The binder covers a largely nonpolar surface of an SCP2 sterol-binding domain-containing protein from Deinococcus. The patch runs from a short helix rich in alanine, valine and leucine, through a strand and a glycine-proline loop, into a second helical stretch. All structures and outcomes described here are computed, and they express the quality of a predicted interface without any support from experiment.

Target sequence: MTTPDSPAARLEARLFRVLTSAHSSPDADALVGRRAAITFQITDPDVTVRVSGRDGTQAVVTTGEAAREEDSDLTFGLSARVAHELWVGNLNPAAAVLSGQMTMRGPLTLALALAPGMRAMQAAYRAAVEEDGAAGRVSTPGA

Starting design, an 84-residue minibinder: SNLLENGEYNAEELAKLAGYEELGEPPPSPEEFRKLFEKYKDDEELQEIMREIENSADASDEEILERIRKLYEYYLRKKKEEAQ

Predicted structure:
Amino acid sequence: MTTPDSPAARLEARLFRVLTSAHSSPDADALVGRRAAITFQITDPDVTVRVSGRDGTQAVVTTGEAAREEDSDLTFGLSARVAHELWVGNLNPAAAVLSGQMTMRGPLTLALALAPGMRAMQAAYRAAVEEDGAAGRVSTPGA
Amino acid sequence: SNLLENGEYNAEELAKLAGYEELGEPPPSPEEFRKLFEKYKDDEELQEIMREIENSADASDEEILERIRKLYEYYLRKKKEEAQ
């Protein structure tokens, strides 16, 4: 649960926009093609976001309690600081797992099959960071 | 049926699946991987190994484990070089 204007609420809003943008083309979306769902369990601040292609026609992005209560095929655990480094492109996903900065639950082969979509996620994330900075919205994690 | 299908993965578990025991050394800890990635972040060989792992969307389990084994062999080579 987040409160208005909190760091968690701002990060949640940013990630909702990012995931929605990154998954806006269902015909090219591996989550949709594989009918798979991913959950990101972020700490410091606590934010949970989920993106699901399980219905096979489009990606559905959820946050908050809805995201926390529904299972996924892959679940990643990471701090907001690590998520920022990952999604701006400074941290390799495999390196994050191997170094213990990120946990992963679910099939490794599925995670690797979905890795090419990371470029769209990174592009959307960088655009959101730039947009929020220009508008004076501070959603950068407290690292 | 797939050995890589379930679980929470960390460096030690992946090293065991990749057959690190045939290399004659203990697997790297997460801290040892973190130091490796920091020290050699600009090394093209390391970057190519990591790219191959990232580009495993259509790779078989065996191919994925072989790519992970390459990373462990790289780690061991760098560890041996630093010991000299």
């Amino acid at each position: 649960m987040t409160t208005p204007d909190s760091p968690a609420a701002r990060l949640e809003a940013r990630l909702f926009r990012v995931l929605t943008s990154a998954h806006s083309s269902p015909d090219a979306d591996a989550l949709v093609g594989r009918r798979a769902a991913i959950t990101f369990q972020i700490t410091d601040p606590d934010v949970t976001v989920r993106v699901s292609g399980r219905d096979g026609t489009q990606a559905v992005v959820t946050t908050g309690e809805a995201a926390r209560e529904e299972d996924s095929d892959l679940t990643f655990g990471l701090s907001a600081r690590v998520a920022h480094e990952l999604w701006v492109g400074n941290l390799n996903p495999a390196a994050a797992v191997l170094s213990g900065q990120m946990t992963m639950r679910g099939p490794l082969t599925l995670a690797l099959a979905l890795a090419p979509g990371m470029r769209a996620m990174q592009a959307a994330y960088r655009a959101a960071v730039e947009e929020d900075g220009a508008a004076g919205r501070v959603s950068t994690p407290g690292a | 049926s797939n050995l890589l299908e379930n679980g929470e993965y960390n460096a030690e578990e992946l090293a065991k699946l990749a057959g690190y025991e045939e290399l004659g050394e203990p697997p790297p800890s997460p801290e040892e991987f973190r130091k490796l990635f920091e020290k050699y972040k600009d090394d093209e060989e390391l970057q190519e190994i990591m790219r191959e792992i990232e580009n495993s969307a259509d790779a078989s389990d065996e191919e994925i484990l072989e790519r992970i084994r390459k990373l462990y062999e790289y780690y061991l080579r760098k560890k041996k070089e630093e010991a000299q």

In the starting model, the binder's N-terminal loop forms backbone hydrogen bonds from Leu4, Gly7 and Tyr9 to the target's Leu108, Gly106 and Met104, respectively. Its four helices and a connecting loop cover the target's helical stretches. Each mutant is made from, and compared with, the current lead, meaning the best design up to that point.

## Positions 8, 14 and 64

With arginine in place of Glu8, tyrosine in place of Leu14 and glutamine in place of Ile64, predicted binding is greatly reduced. Leu14 originally rests on the target's Leu98 and Ile64 on its Leu112, whereas the mutant cannot be placed reliably. Added polarity at these greasy contacts is a plausible cause, though no one substitution can be blamed.

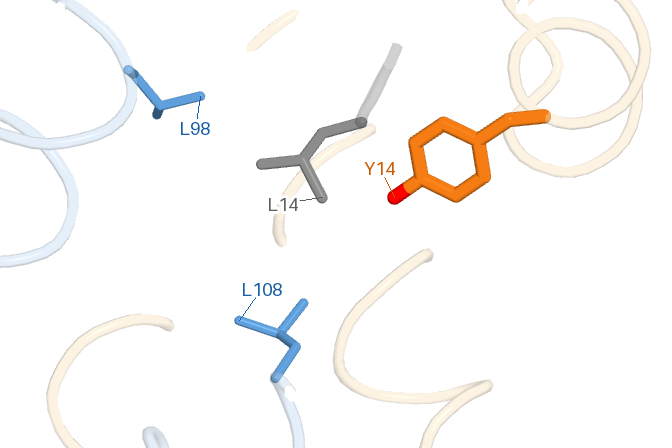
Tyrosine (orange) in place of Leu14 (gray), overlaid on the earlier pose, with target Leu98 and Leu108 (blue). Only one of the repeated predictions is pictured each time, with dashes for its possible hydrogen bonds; the description keeps to bonds found in a majority of the models.

## Aspartate at 51

Aspartate in place of Arg51 comes out ahead in the prediction, and this mutant becomes the current lead. Neither residue at this position in the binder's third helix keeps steady contact with the target, so the contacts do not explain the gain.

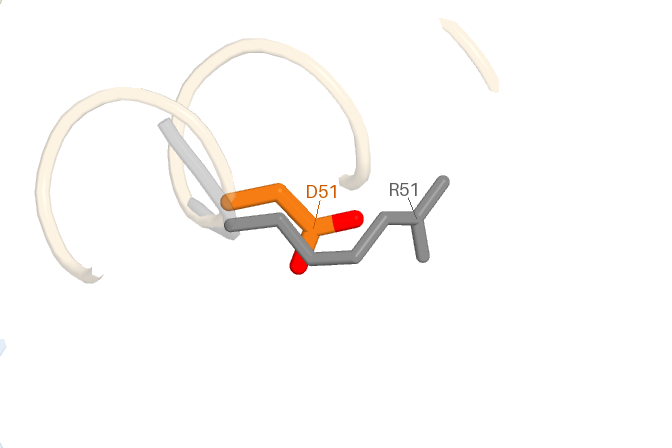
Aspartate in place of Arg51, with no target residue near enough to draw.

## Isoleucine at 37

Isoleucine in place of Phe37 makes the design far less likely to bind, by the model. The phenyl ring extends from the second helix onto the target's Ala95 and Leu98, and without it no dependable complex emerges. The shorter, branched isoleucine probably cannot fill the same space.

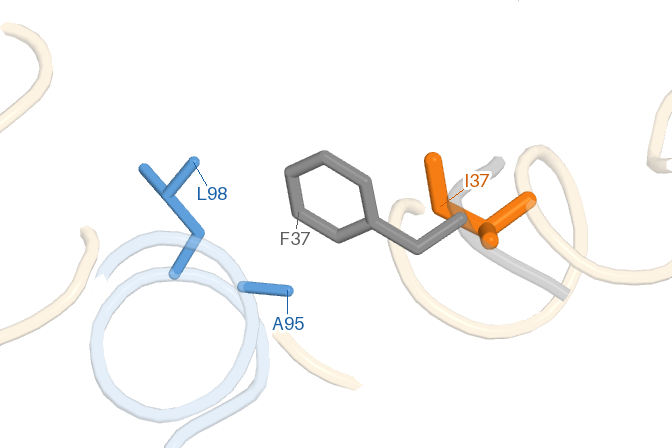
Isoleucine in place of Phe37, beside target Ala95 and Leu98.

## Alanine at 54

With alanine in place of Glu54, predicted binding is essentially unchanged, and the current lead stays. Glutamate, on the third helix, lies against the target's Asn92 and hydrogen-bonds to it, while alanine only grazes target Ala115. That hydrogen bond seems to bring little net benefit, perhaps because partly burying a charge is costly.

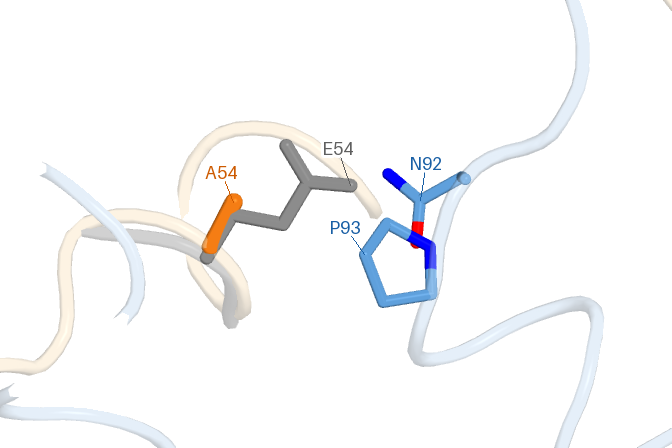
Alanine in place of Glu54, near target Asn92 and Pro93.

## Glutamate at 4

Computed binding goes down with glutamate in place of Leu4. Leucine holds the target's Leu108 through both packing and a backbone hydrogen bond; glutamate loses both and merely brushes target Pro107 and Thr109. A nonpolar side chain may help seat the loop so that its backbone can pair.

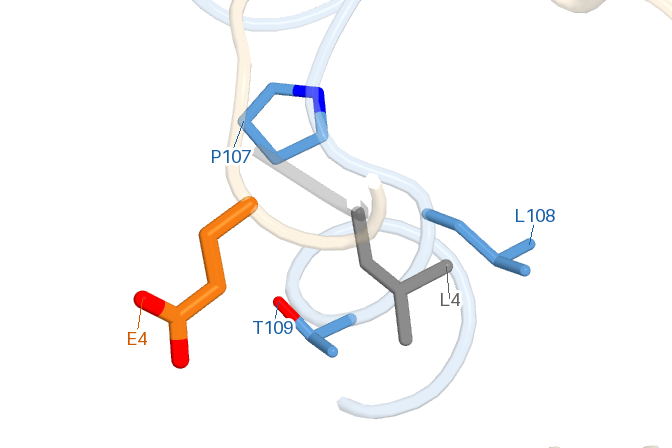
Glutamate in place of Leu4, with target Pro107, Leu108 and Thr109.

## Tyrosine at 71

Tyrosine in place of Leu71, on the fourth helix, comes out far behind in the prediction. It settles against the target's Leu98, which leucine hardly reaches, and binder Phe33 gains contact with target Ser99. However, the binder's Pro30, Phe37 and Ser56 part from the target's Ser99, Leu98 and Leu112, respectively. The larger ring appears to make its contact by displacing others.

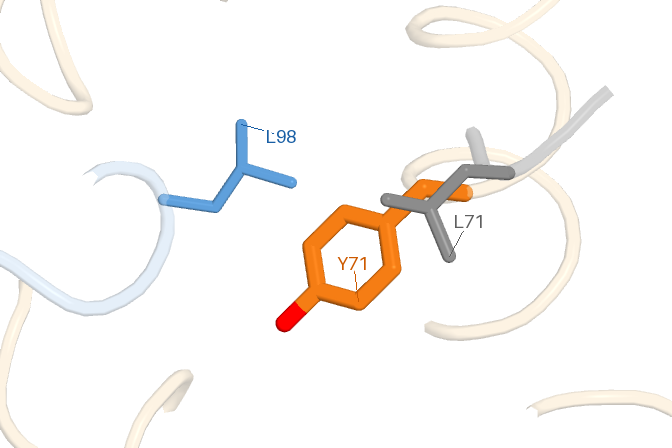
Tyrosine in place of Leu71, next to target Leu98.

## Leucine at 37

Predicted affinity is much lower with leucine in place of Phe37. As with isoleucine, removing the ring that covers the target's Ala95 and Leu98 leaves the binder without a trustworthy placement. Both replacements are hydrophobic, which suggests that phenylalanine's size and flat shape matter too.

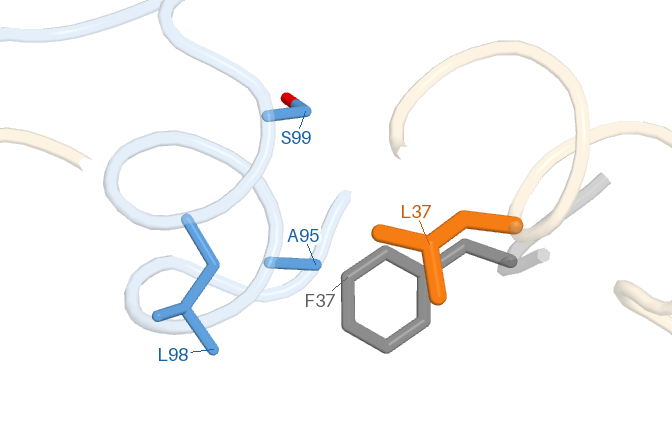
Leucine in place of Phe37, with target Ala95, Leu98 and Ser99.

## Positions 7, 8 and 14

A mutant with arginine in place of Gly7, glutamine in place of Glu8 and isoleucine in place of Leu14 is less likely to bind, by the model. Position 7 loses its backbone hydrogen bond to target Gly106, and position 8 trades a salt bridge with target Arg105 for packing against target Thr103. Ile14 still meets target Leu98, and binder Ile64 picks up target Thr109. The lost polar interactions could account for the decline, but the three effects are not separated.

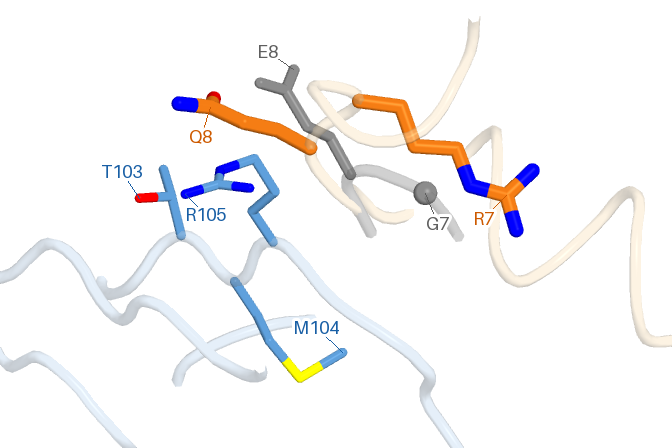
Glutamine in place of Glu8 and arginine in place of Gly7, with target Thr103, Met104 and Arg105.

## Methionine at 54

Computed binding goes up sharply with methionine in place of Glu54, and the substitution joins Asp51 in the current lead. Methionine gives up the hydrogen bond to the target's Asn92 but lies across that residue and the adjoining Pro93 and Ala94. Binder Met50 also regains contact with target Asn92. Since removing the charge with alanine is neutral, the gain probably comes from a long, flexible side chain molding itself to this mostly nonpolar spot.

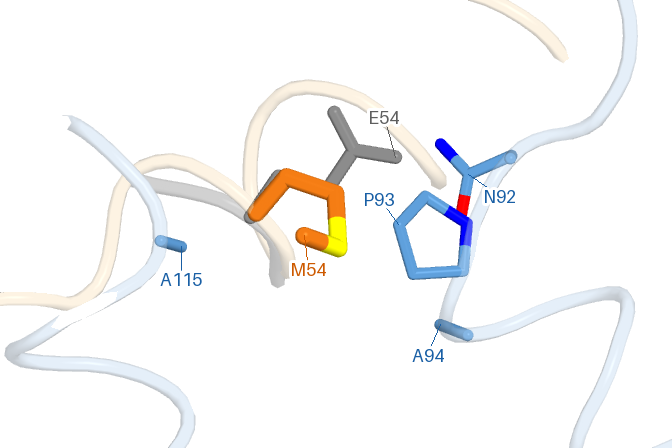
Methionine in place of Glu54, among target Asn92, Pro93, Ala94 and Ala115.

## Phenylalanine at 54

With phenylalanine in place of Met54, predicted affinity is far lower. The ring keeps the target's Pro93 but leaves its Asn92 and Ala94 for its Ala115 and Met118. A rigid aromatic group apparently cannot follow the surface that methionine covers, and its new contacts do not compensate.

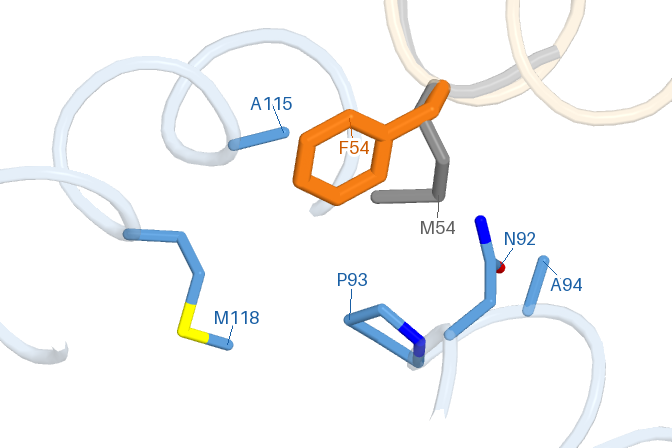
Phenylalanine in place of Met54, with target Asn92, Pro93, Ala94, Ala115 and Met118.

## Lysine at 50

Lysine in place of Met50 sends computed binding steeply down. Methionine reaches from the third helix over the target's Asn92, Ala94 and Ala95, while the mutant has no convincing bound arrangement. Lysine is similarly long and flexible, so the likely problem is burying its charge against two alanines.

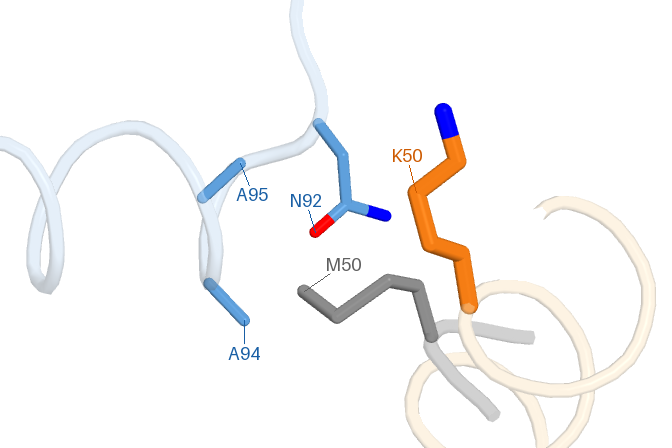
Lysine in place of Met50, near target Asn92, Ala94 and Ala95.

## Serine at 6

Serine in place of Asn6 comes out about level in the prediction and is not carried forward. Both polar residues only skim the target's Gly106 and Pro107, consistent with a loop side chain that contributes little to the interface.

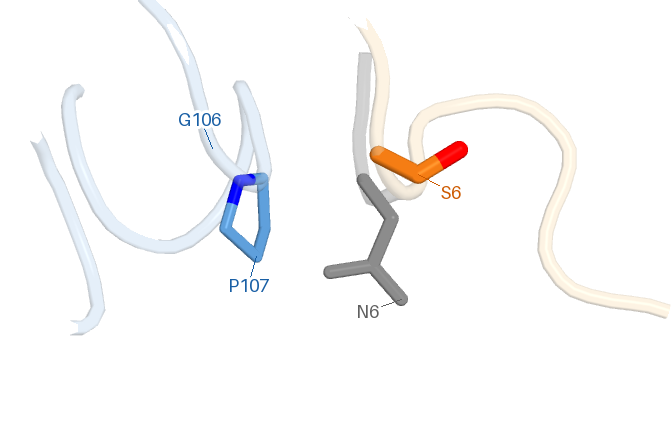
Serine in place of Asn6, beside target Gly106 and Pro107.

## Positions 5, 13 and 14

With lysine in place of Glu5, lysine in place of Glu13 and phenylalanine in place of Leu14, predicted binding is improved, and all three pass into the current lead. Where leucine meets only the target's Leu98, phenylalanine spreads from the first helix to target Val97 and Leu108 as well. Binder Leu4 also gains a backbone hydrogen bond to target Thr109. Position 5 remains on the fringe of target Pro107, and position 13 still has no lasting contact. The ring's broader nonpolar coverage is the most evident explanation, although no mutant isolates it from the charge reversals.

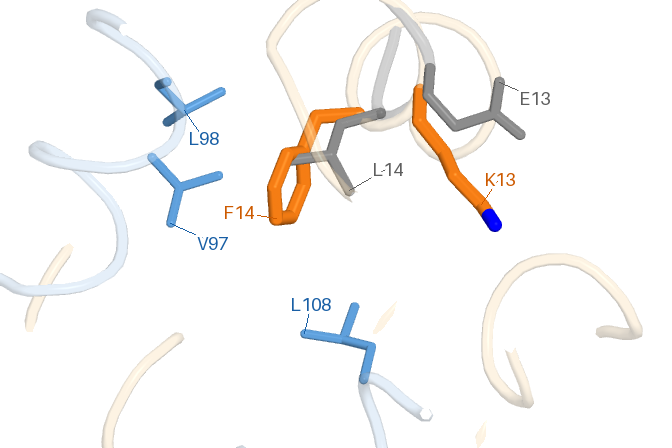
Phenylalanine in place of Leu14 and lysine in place of Glu13, with target Val97, Leu98 and Leu108.

## Glutamine at 7

Predicted affinity is lower with glutamine in place of Gly7. The backbone hydrogen bond to target Gly106 survives, but binder Leu4 loses its bonds to target Leu108 and Thr109. A side chain here may distort the neighboring part of the loop.

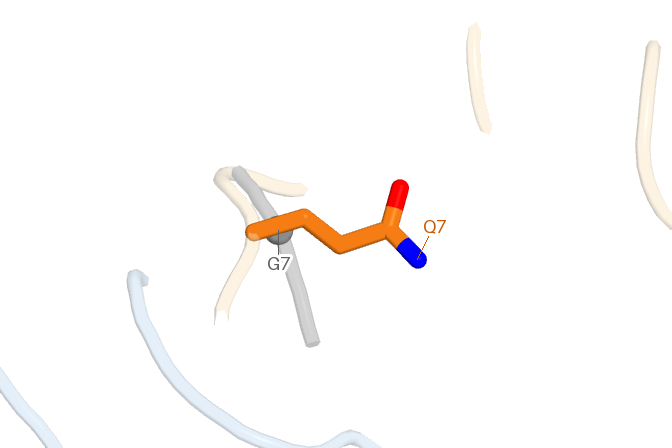
Glutamine in place of Gly7, with no target residue close enough to show.

## Asparagine at 7

Asparagine in place of Gly7 comes out behind in the prediction. The bond to target Gly106 persists, and the contacts offer no explanation. Glycine readily adopts backbone angles that strain other residues, and the loop may rely on that freedom.

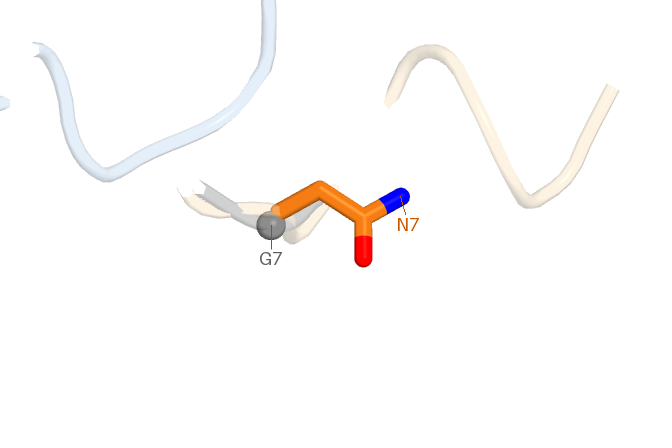
Asparagine in place of Gly7, with no target residue within drawing range.

## Positions 7, 37 and 50

Combining arginine in place of Gly7, tryptophan in place of Phe37 and tryptophan in place of Met50 makes the design much less likely to bind, by the model. Arg7 keeps the bond to target Gly106, Trp37 exchanges target Leu98 for target Asn92, and Trp50 adds target Leu98 to methionine's contacts. Elsewhere, binder Leu4 loses its bond to target Thr109, and binder Ala57 leaves target Pro116. Two bulky rings may crowd the interface, though the loss of glycine could also contribute.

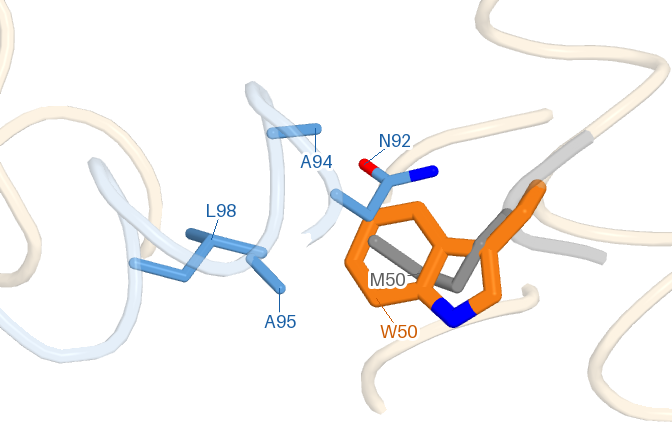
Tryptophan in place of Met50, with target Asn92, Ala94, Ala95 and Leu98.

## Isoleucine at 30

Predicted binding is strongly reduced with isoleucine in place of Pro30. Proline, on the second helix, sits against the target's Ser99, whereas isoleucine meets its Gln101. Binder Ala11 gains contact with target Leu98, and binder Leu4 loses its packing against target Thr109. These distant changes suggest that the binder shifts on the surface.

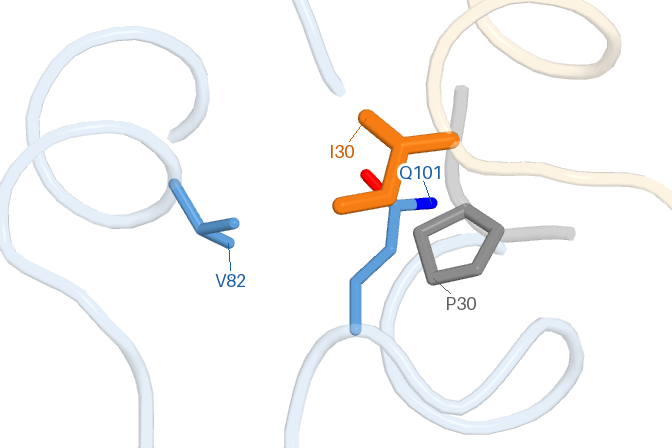
Isoleucine in place of Pro30, with the old binder overlaid on the new pose, near target Val82 and Gln101.

## Tryptophan at 7

With tryptophan in place of Gly7, computed binding goes down. Tryptophan keeps the bond to target Gly106 and covers target Met104 and Leu108, but binder Tyr9 moves off those same residues onto target Val97 and Leu98. Binder Leu4 also loses its bond to target Thr109. The ring seems to take over a surface already covered, at a cost to the loop's geometry.

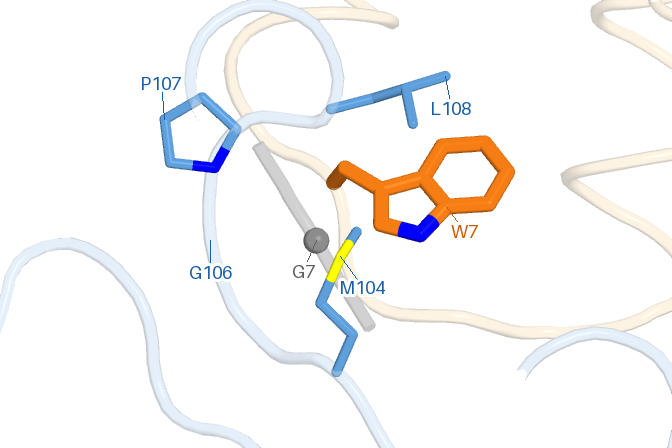
Tryptophan in place of Gly7, with target Met104, Gly106, Pro107 and Leu108.

## What the predictions favor

The best design overall carries Lys5, Lys13, Phe14, Asp51 and Met54. Its interface is modelled with confidence, and its predicted affinity is far higher than that of the starting design.

Final sequence: SNLLKNGEYNAEKFAKLAGYEELGEPPPSPEEFRKLFEKYKDDEELQEIMDEIMNSADASDEEILERIRKLYEYYLRKKKEEAQ

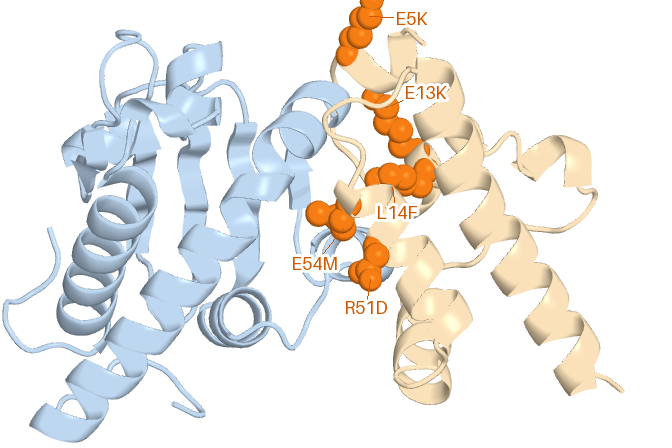
The final complex, with the target pale blue, the binder pale orange and the side chains that differ from the start as orange spheres.

Around the target's Asn92 to Leu98, the predictions favor closely fitted nonpolar side chains on the binder: phenylalanine at 37, methionine at 50 and 54 and, less certainly, phenylalanine at 14. Along the target's Met104 to Thr109, they favor a binder loop paired through its backbone, with leucine at 4, glycine at 7 and Tyr9 left in position. Binder Pro30 is best kept against target Ser99, and aspartate is preferred to arginine at 51 for reasons the contacts do not reveal.

The predictions disfavor charge at binder positions 4 and 50, smaller aliphatic residues at 37, every replacement tried for Gly7, and the aromatic rings tried at 54 and 71. On this surface, added bulk appears to help only when it extends the nonpolar contact while leaving the existing packing and backbone pairing in place.